The target was a catalase-related domain-containing protein from Bacteroidota, and the sequence used may represent a single domain of it.

Target sequence: MTTVQQKITKPNDFKQAGDFYRSLSETDKASLIKNLSGDLAAVKNKDVARKMVGYFYLADADYGTRLAKALNFSREEVEALFRK

The site was mostly helical. Its nonpolar residues included Phe14, Phe20, Leu32, Leu36, Leu40, Met52 and Phe56, accompanied by Tyr55 and the charged Asp13, Asp28, Asp39 and Lys51. The binder was a 65-residue minibinder that lay against this surface with two helices.

Starting binder sequence: MSKDALDRILKKLVAFIPFFDAILQEIRDEEDDKDDEKKKKEYAEIIPLMASIFRDIIDIIIKNQ

All structures and binding outcomes here came from computation, and none was measured. Each step introduced several substitutions into the parent sequence, meaning the best design up to that point, so their effects were not separated. Substitutions always refer to the binder.

Step 1, E30Q/E42D/L49I/K63E, was predicted to impair binding severely. The variant could not be placed reliably on the target. In the parent, binder Glu30 and Glu42 formed salt bridges with target Lys51, binder Lys63 paired with target Asp28, and binder Leu49 lay against target Asp39, Leu40 and Val43. Neutralizing, shortening and reversing those charged side chains may have undone the pairings, while isoleucine changed the shape of a nonpolar contact.

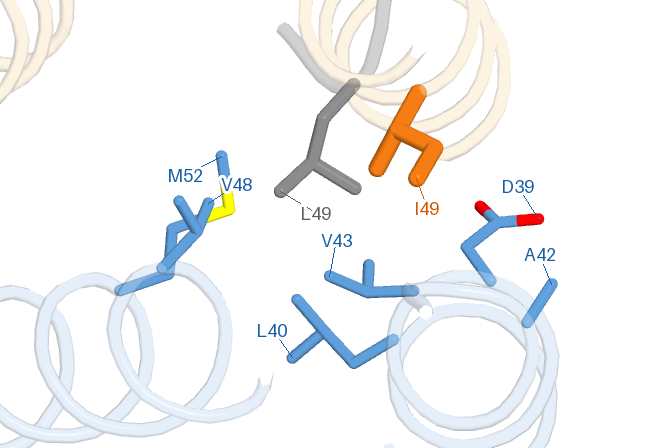
L49I near target Asp39, Leu40 and Val43, with the old side chain in gray, the new one in orange and target residues in blue. These views use one predicted model apiece and draw its polar contacts as dashes; only those that persist from model to model count as bonds in the text.

In step 2, F16V/F19N/E26D lowered predicted binding. In helix 1 of the binder, Phe16 had covered target Ala17 and Phe20, whereas valine made no lasting contact. Binder Phe19 had sat among target Phe14, Ala17, Tyr55 and Phe56, with a backbone hydrogen bond to Asp13, but asparagine only grazed Asp13 and Phe14. The new binder Asp26 hydrogen-bonded to target Tyr55, so lost nonpolar contact seemed the likelier cause.

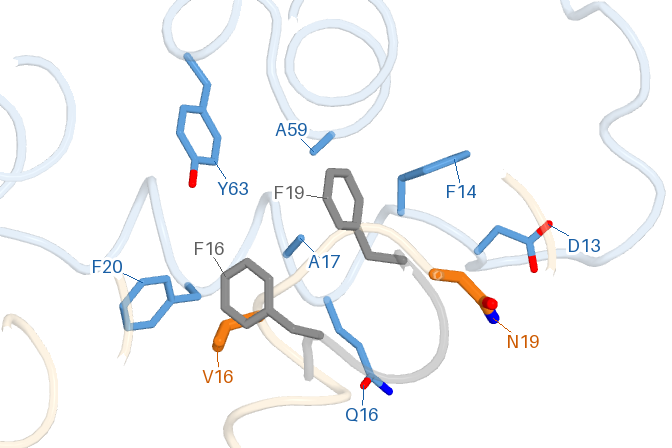
F19N and F16V near target Asp13, Phe14, Ala17 and Phe20.

Step 3 introduced I53Q/N64V, both in helix 2, and a large loss of binding was predicted. Binder Ile53 had rested on target Leu36 and Phe56. Glutamine gave up both for a hydrogen bond to target Tyr63, probably a poor exchange in such nonpolar surroundings. Valine at binder position 64 could not retain the asparagine's hydrogen bond to target Asp28.

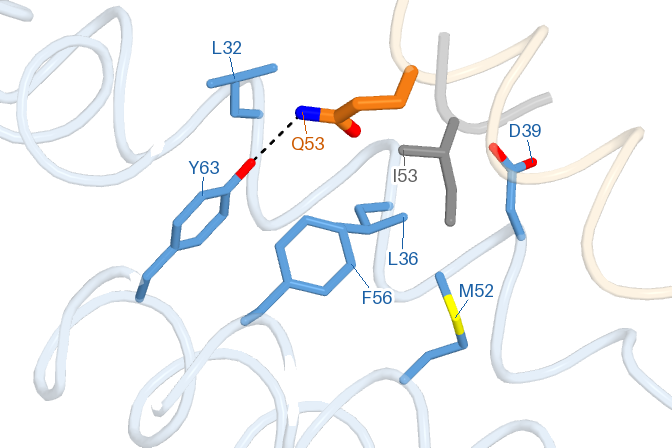
I53Q near target Leu36, Phe56 and Tyr63.

F19N/E30D/S52A/D56E, in step 4, was predicted to impair binding greatly, and no dependable complex emerged. Binder position 19 again lost its aromatic ring, and the acid that had reached target Lys51 from position 30 was shortened. Binder Ser52 and Asp56 had both been near target Asp39. Alanine removed a hydroxyl there, and glutamate preserved a potentially repulsive negative charge.

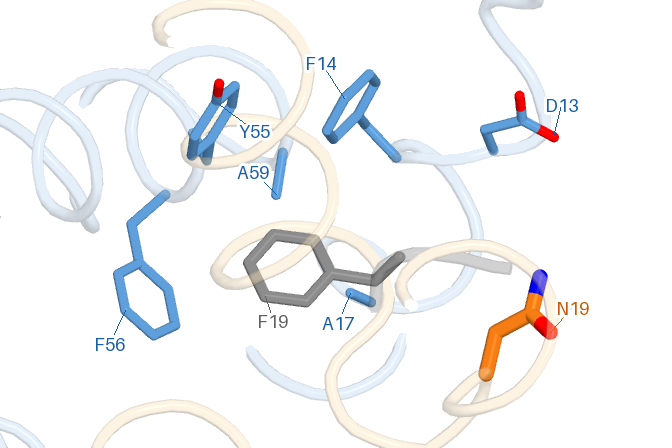
F19N overlaid on the earlier design's pose, near target Phe14, Ala17, Tyr55 and Phe56.

With P18N/I23Q/I61A in step 5, predicted binding fell sharply. Binder Pro18 had touched target Asp13, binder Ile23 had met target Met52 and Tyr55, and binder Ile61 had met target Phe20. The variant's position was uncertain, but making two of these side chains polar and truncating the third plausibly removed too much hydrophobic surface.

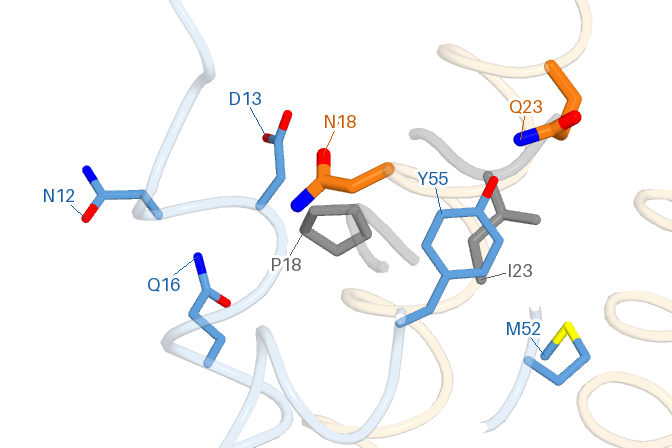
P18N and I23Q overlaid on the earlier design's pose, near target Asp13, Met52 and Tyr55.

Step 6, A15H/F19Y/E45Q/I61Y, was expected to weaken binding considerably and yielded no trustworthy arrangement of the two chains. Rings replaced binder Ala15, beside target Gln16, and binder Ile61, beside target Phe20. Binder Glu45, which had hydrogen-bonded to target Asn45, lost its charge. Tyrosine at binder position 19 added a hydroxyl that the largely nonpolar pocket may not have accommodated.

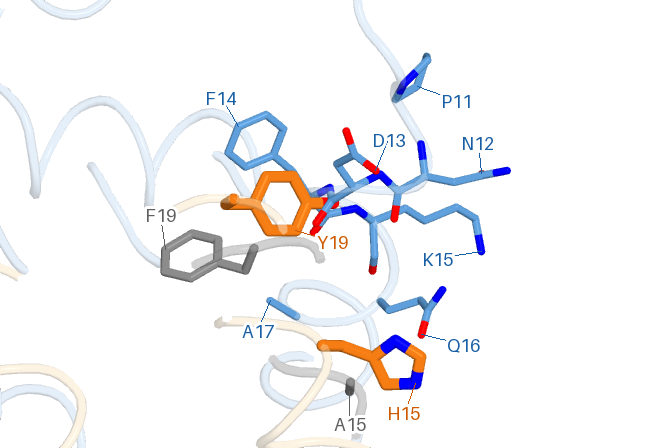
F19Y and A15H overlaid on the earlier design's pose, near target Asp13, Phe14, Gln16 and Ala17.

In step 7, A15M/F19M/A22S was predicted to improve binding. Where alanine had reached only target Gln16, binder Met15 extended to Asp19 and Phe20 as well, and its backbone hydrogen-bonded to that of target Ala17. Binder Met19 kept the phenylalanine's contacts, suggesting that a flexible nonpolar chain could serve in place of the ring. Binder Ser22 stayed against target Asp13 and Phe14 and added a hydrogen bond to Asp13. Although binder Ile61 lost contact with target Phe20, this variant became the parent sequence.

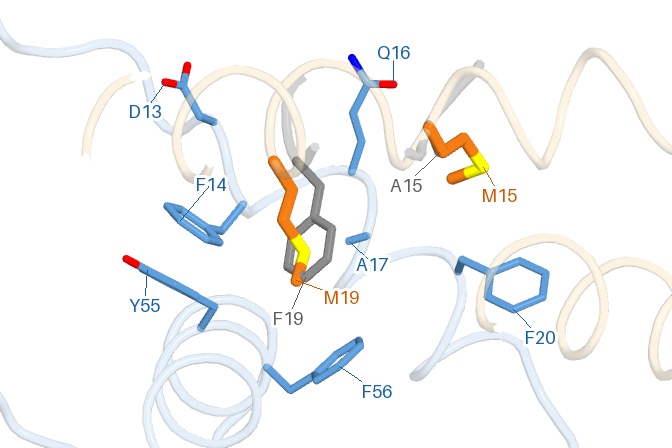
F19M and A15M near target Phe14, Gln16, Ala17, Phe20, Tyr55 and Phe56.

S22I/S52R, tested in step 8, was predicted to impair binding. Binder Ile22 still touched target Asp13 and Phe14 but lacked the serine's hydrogen bond, and the backbone bond between binder Met19 and target Asp13 also disappeared. Binder Arg52 gained a salt bridge to target Asp39, which apparently did not offset the disturbance in helix 1.

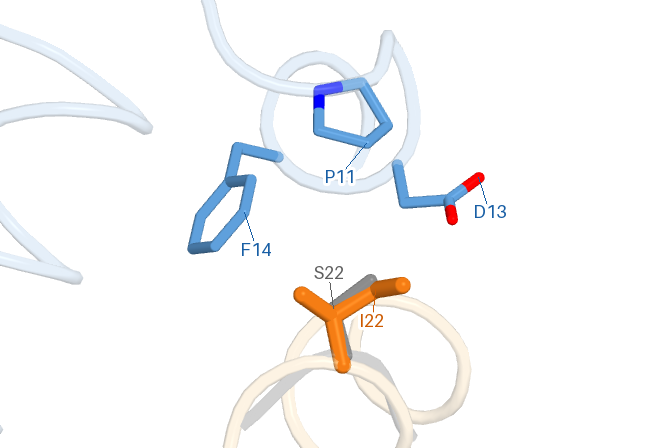
S22I near target Pro11, Asp13 and Phe14.

Step 9 combined L49V/I57R, and modelled binding was much poorer, with no well-defined complex. Valine offered less reach than binder Leu49 toward target Leu40 and Val43. Arginine put a charge where binder Ile57 had been in nonpolar contact with target Phe20, and burying that charge would probably have been costly.

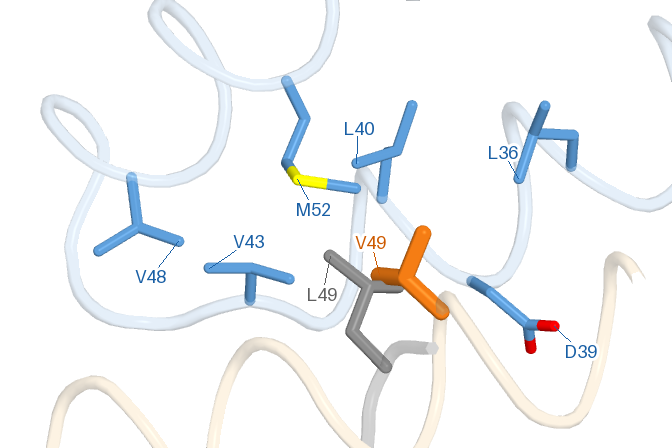
L49V near target Asp39, Leu40 and Val43.

In step 10, S52R/I53M/D56T/I60F raised predicted binding. Binder Met53 retained target Leu36 and Phe56 and also reached Asp39, Leu40 and Met52. Binder Phe60 kept the isoleucine's contacts with target Asp28, Ser31 and Leu32 while spreading to Phe20 and Leu24. Binder Thr56 remained against target Asn35 and Leu36, but hydrogen-bonded to Asp39 where aspartate had presented a like charge. Binder Arg52 also lay against target Asp39, here without a salt bridge. Fuller packing and relief of repulsion could both have contributed, and all four substitutions were carried forward.

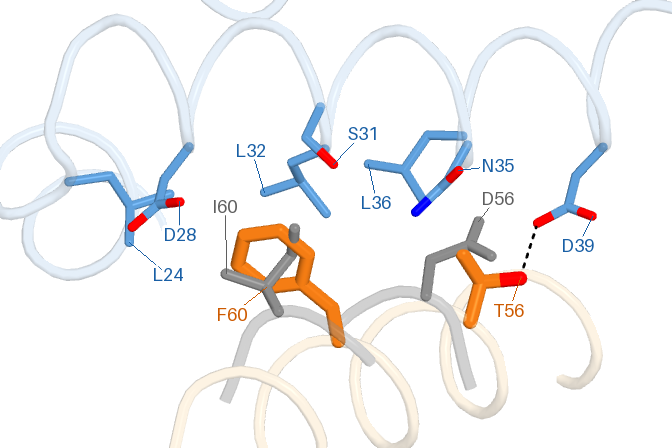
I60F and D56T near target Leu24, Leu32, Asn35, Leu36 and Asp39.

Step 11, F16H/E26D, was predicted to improve binding and supplied the next parent sequence. Binder His16 preserved the ring contacts with target Ala17 and Phe20. Binder Asp26 kept the hydrogen bond to target Tyr55 but gave up the salt bridge to Lys51 that glutamate made in this parent, and binder Glu30 took over that pairing. Binder Ile46 gained contact with target Val48 and Met52, while binder Met19 lost target Tyr55. These small shifts did not clearly explain the gain.

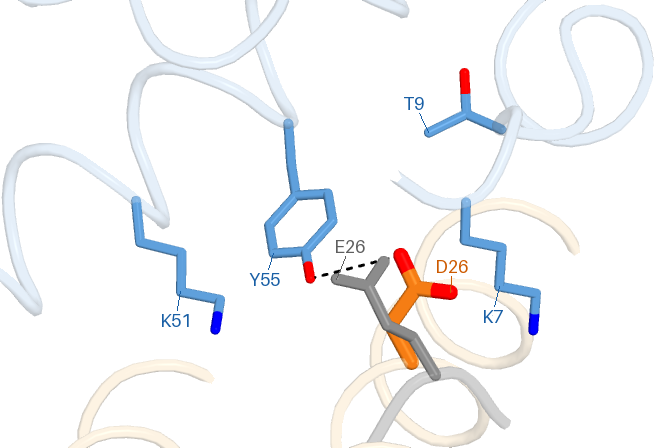
E26D near target Lys51 and Tyr55.

For M15T/M19A/E42I/M53F in step 12, the prediction was a steep decline in binding, with the binder's placement unresolved. Threonine and alanine shortened the binder methionines that had spanned target Phe14, Ala17, Phe20 and Phe56. A rigid ring may also have fitted less well than binder Met53 among target Leu36, Leu40 and Met52. Isoleucine replaced binder Glu42 beside target Val48.

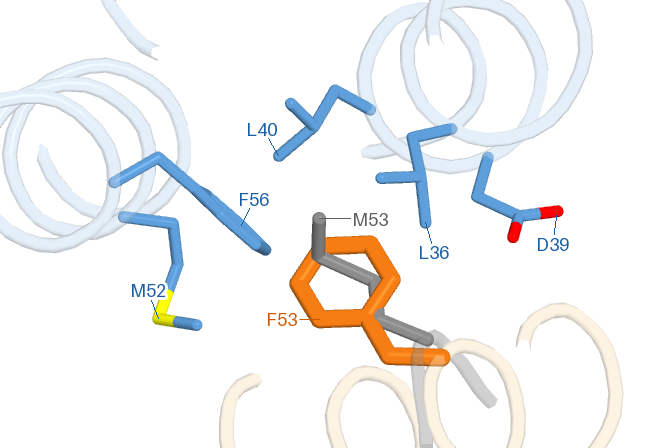
M53F near target Leu36, Leu40, Met52 and Phe56.

Step 13, M15L/M19K/I57W/I61F, was predicted to impair binding strongly, and no credible complex was obtained. Lysine brought a charge to binder position 19, next to target Phe14 and Phe56, and a branched leucine replaced binder Met15 beside target Gln16 and Phe20. Aromatic rings may have crowded helix 2, where binder Ile57 now met target Leu36 and Phe56 and binder Ile61 met target Phe20.

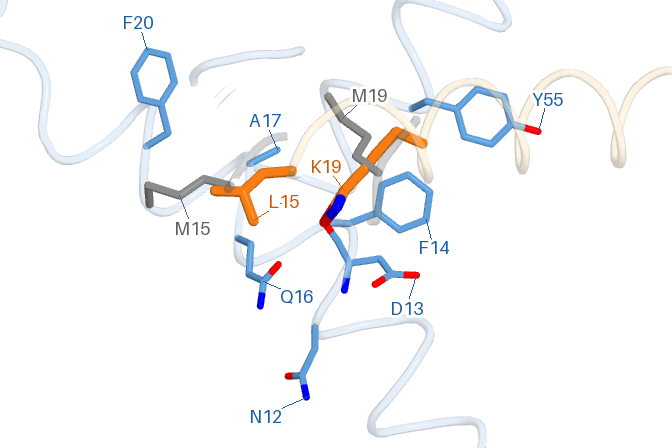
M19K and M15L near target Phe14, Gln16, Ala17 and Phe20.

In step 14, M19Y/I23R/K38M/N64W greatly reduced predicted binding and left the docking uncertain. Binder Lys38 and Asn64 had only brushed target Asp47 and Asp28, respectively. The likelier problem was the hydroxyl and charge introduced at binder positions 19 and 23, where methionine and isoleucine had shared the aromatic patch of target Phe14, Tyr55 and Phe56.

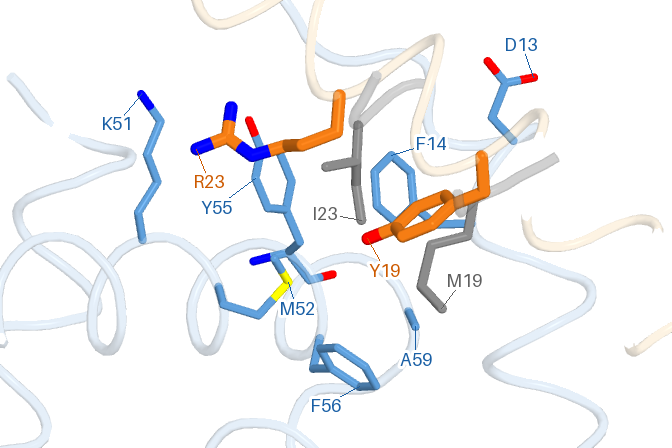
M19Y and I23R overlaid on the earlier design's pose, near target Phe14, Tyr55 and Phe56.

H16Y/I23W, in step 15, was predicted to impair binding substantially. Binder Tyr16 kept target Ala17 and Phe20 and added a hydrogen bond to Tyr63. Binder Trp23 retained target Tyr55 but exchanged Phe14 for Met52 and Phe56. Contacts of binder Glu45 and Ile46 shifted too, so the extra bulk may have displaced the helices, although the contacts alone did not account for so large a loss.

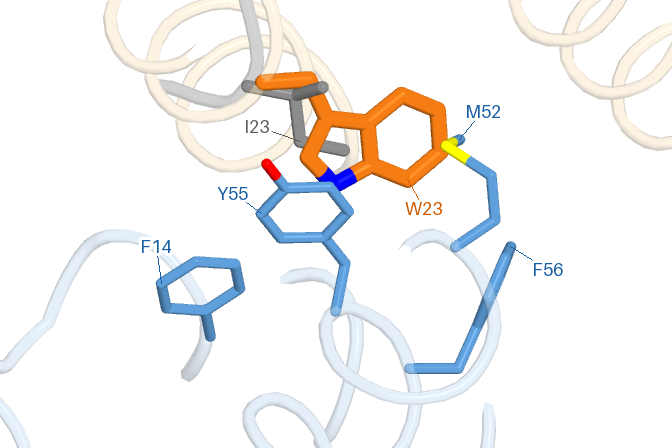
I23W near target Phe14, Met52, Tyr55 and Phe56.

Step 16 introduced K3E/I27F/I46A/M50V, and stronger binding was predicted. Binder Phe27 lay against target Lys51 and Tyr55, where isoleucine had made no steady contact. Binder Ala46 and Val50 largely withdrew from target Val48, Lys51 and Met52, possibly making room for the ring, and binder position 3 stayed off the interface. Binder Phe20 gained contact with target Phe56, and binder Glu42 paired with target Lys51, although binder Lys39 also approached that like charge. These substitutions were retained.

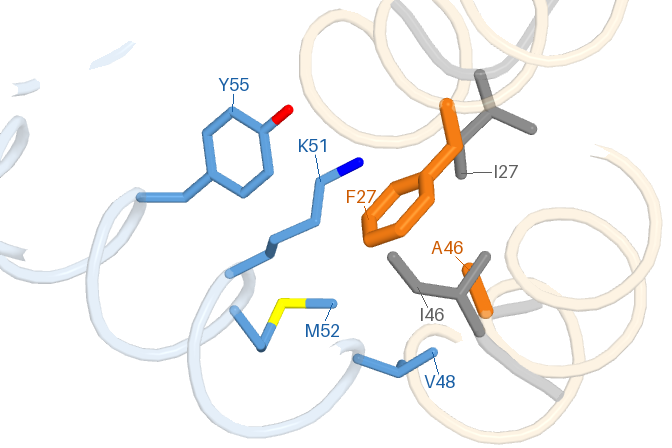
I46A and I27F near target Val48, Lys51, Met52 and Tyr55.

The step 16 variant was the best overall, with a confidently modelled interface and far better predicted binding than the starting design. It combined the substitutions of steps 7, 10, 11 and 16.

Final binder sequence: MSEDALDRILKKLVMHIPMFDSILQDFRDEEDDKDDEKKKKEYAEAIPLVARMFRTIIDFIIKNQ

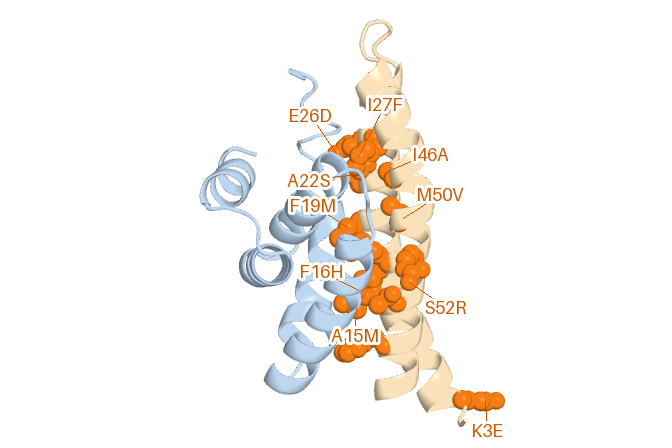
The whole final complex, with the target in pale blue, the binder in pale orange and side chains that differ from the start as orange spheres.

The predictions favored a nonpolar core contributed by both binder helices. In helix 1, this meant methionine at 15 and 19, isoleucine at 23, and rings at 16 (histidine) and 27 (phenylalanine), together covering target Phe14, Ala17, Phe20, Tyr55 and Phe56. In helix 2, it meant Leu49, Met53, Ile57 and Phe60, running from target Val43 and Leu40 past Leu36 to Leu32 and Leu24. Around this core, the favored binder side chains were serine at 22 beside target Asp13, aspartate at 26 for target Tyr55, glutamates at 30 and 42 for target Lys51, and arginine at 52 with threonine at 56 for target Asp39.

Although no substitution was tested alone, the predictions argued against polar or charged residues at binder positions 19, 23, 53 and 57, against shortening 19 or branching 49 close to the backbone, and against bulky rings at 23, 53 and 57. A new hydrogen bond or salt bridge did not by itself ensure better predicted binding.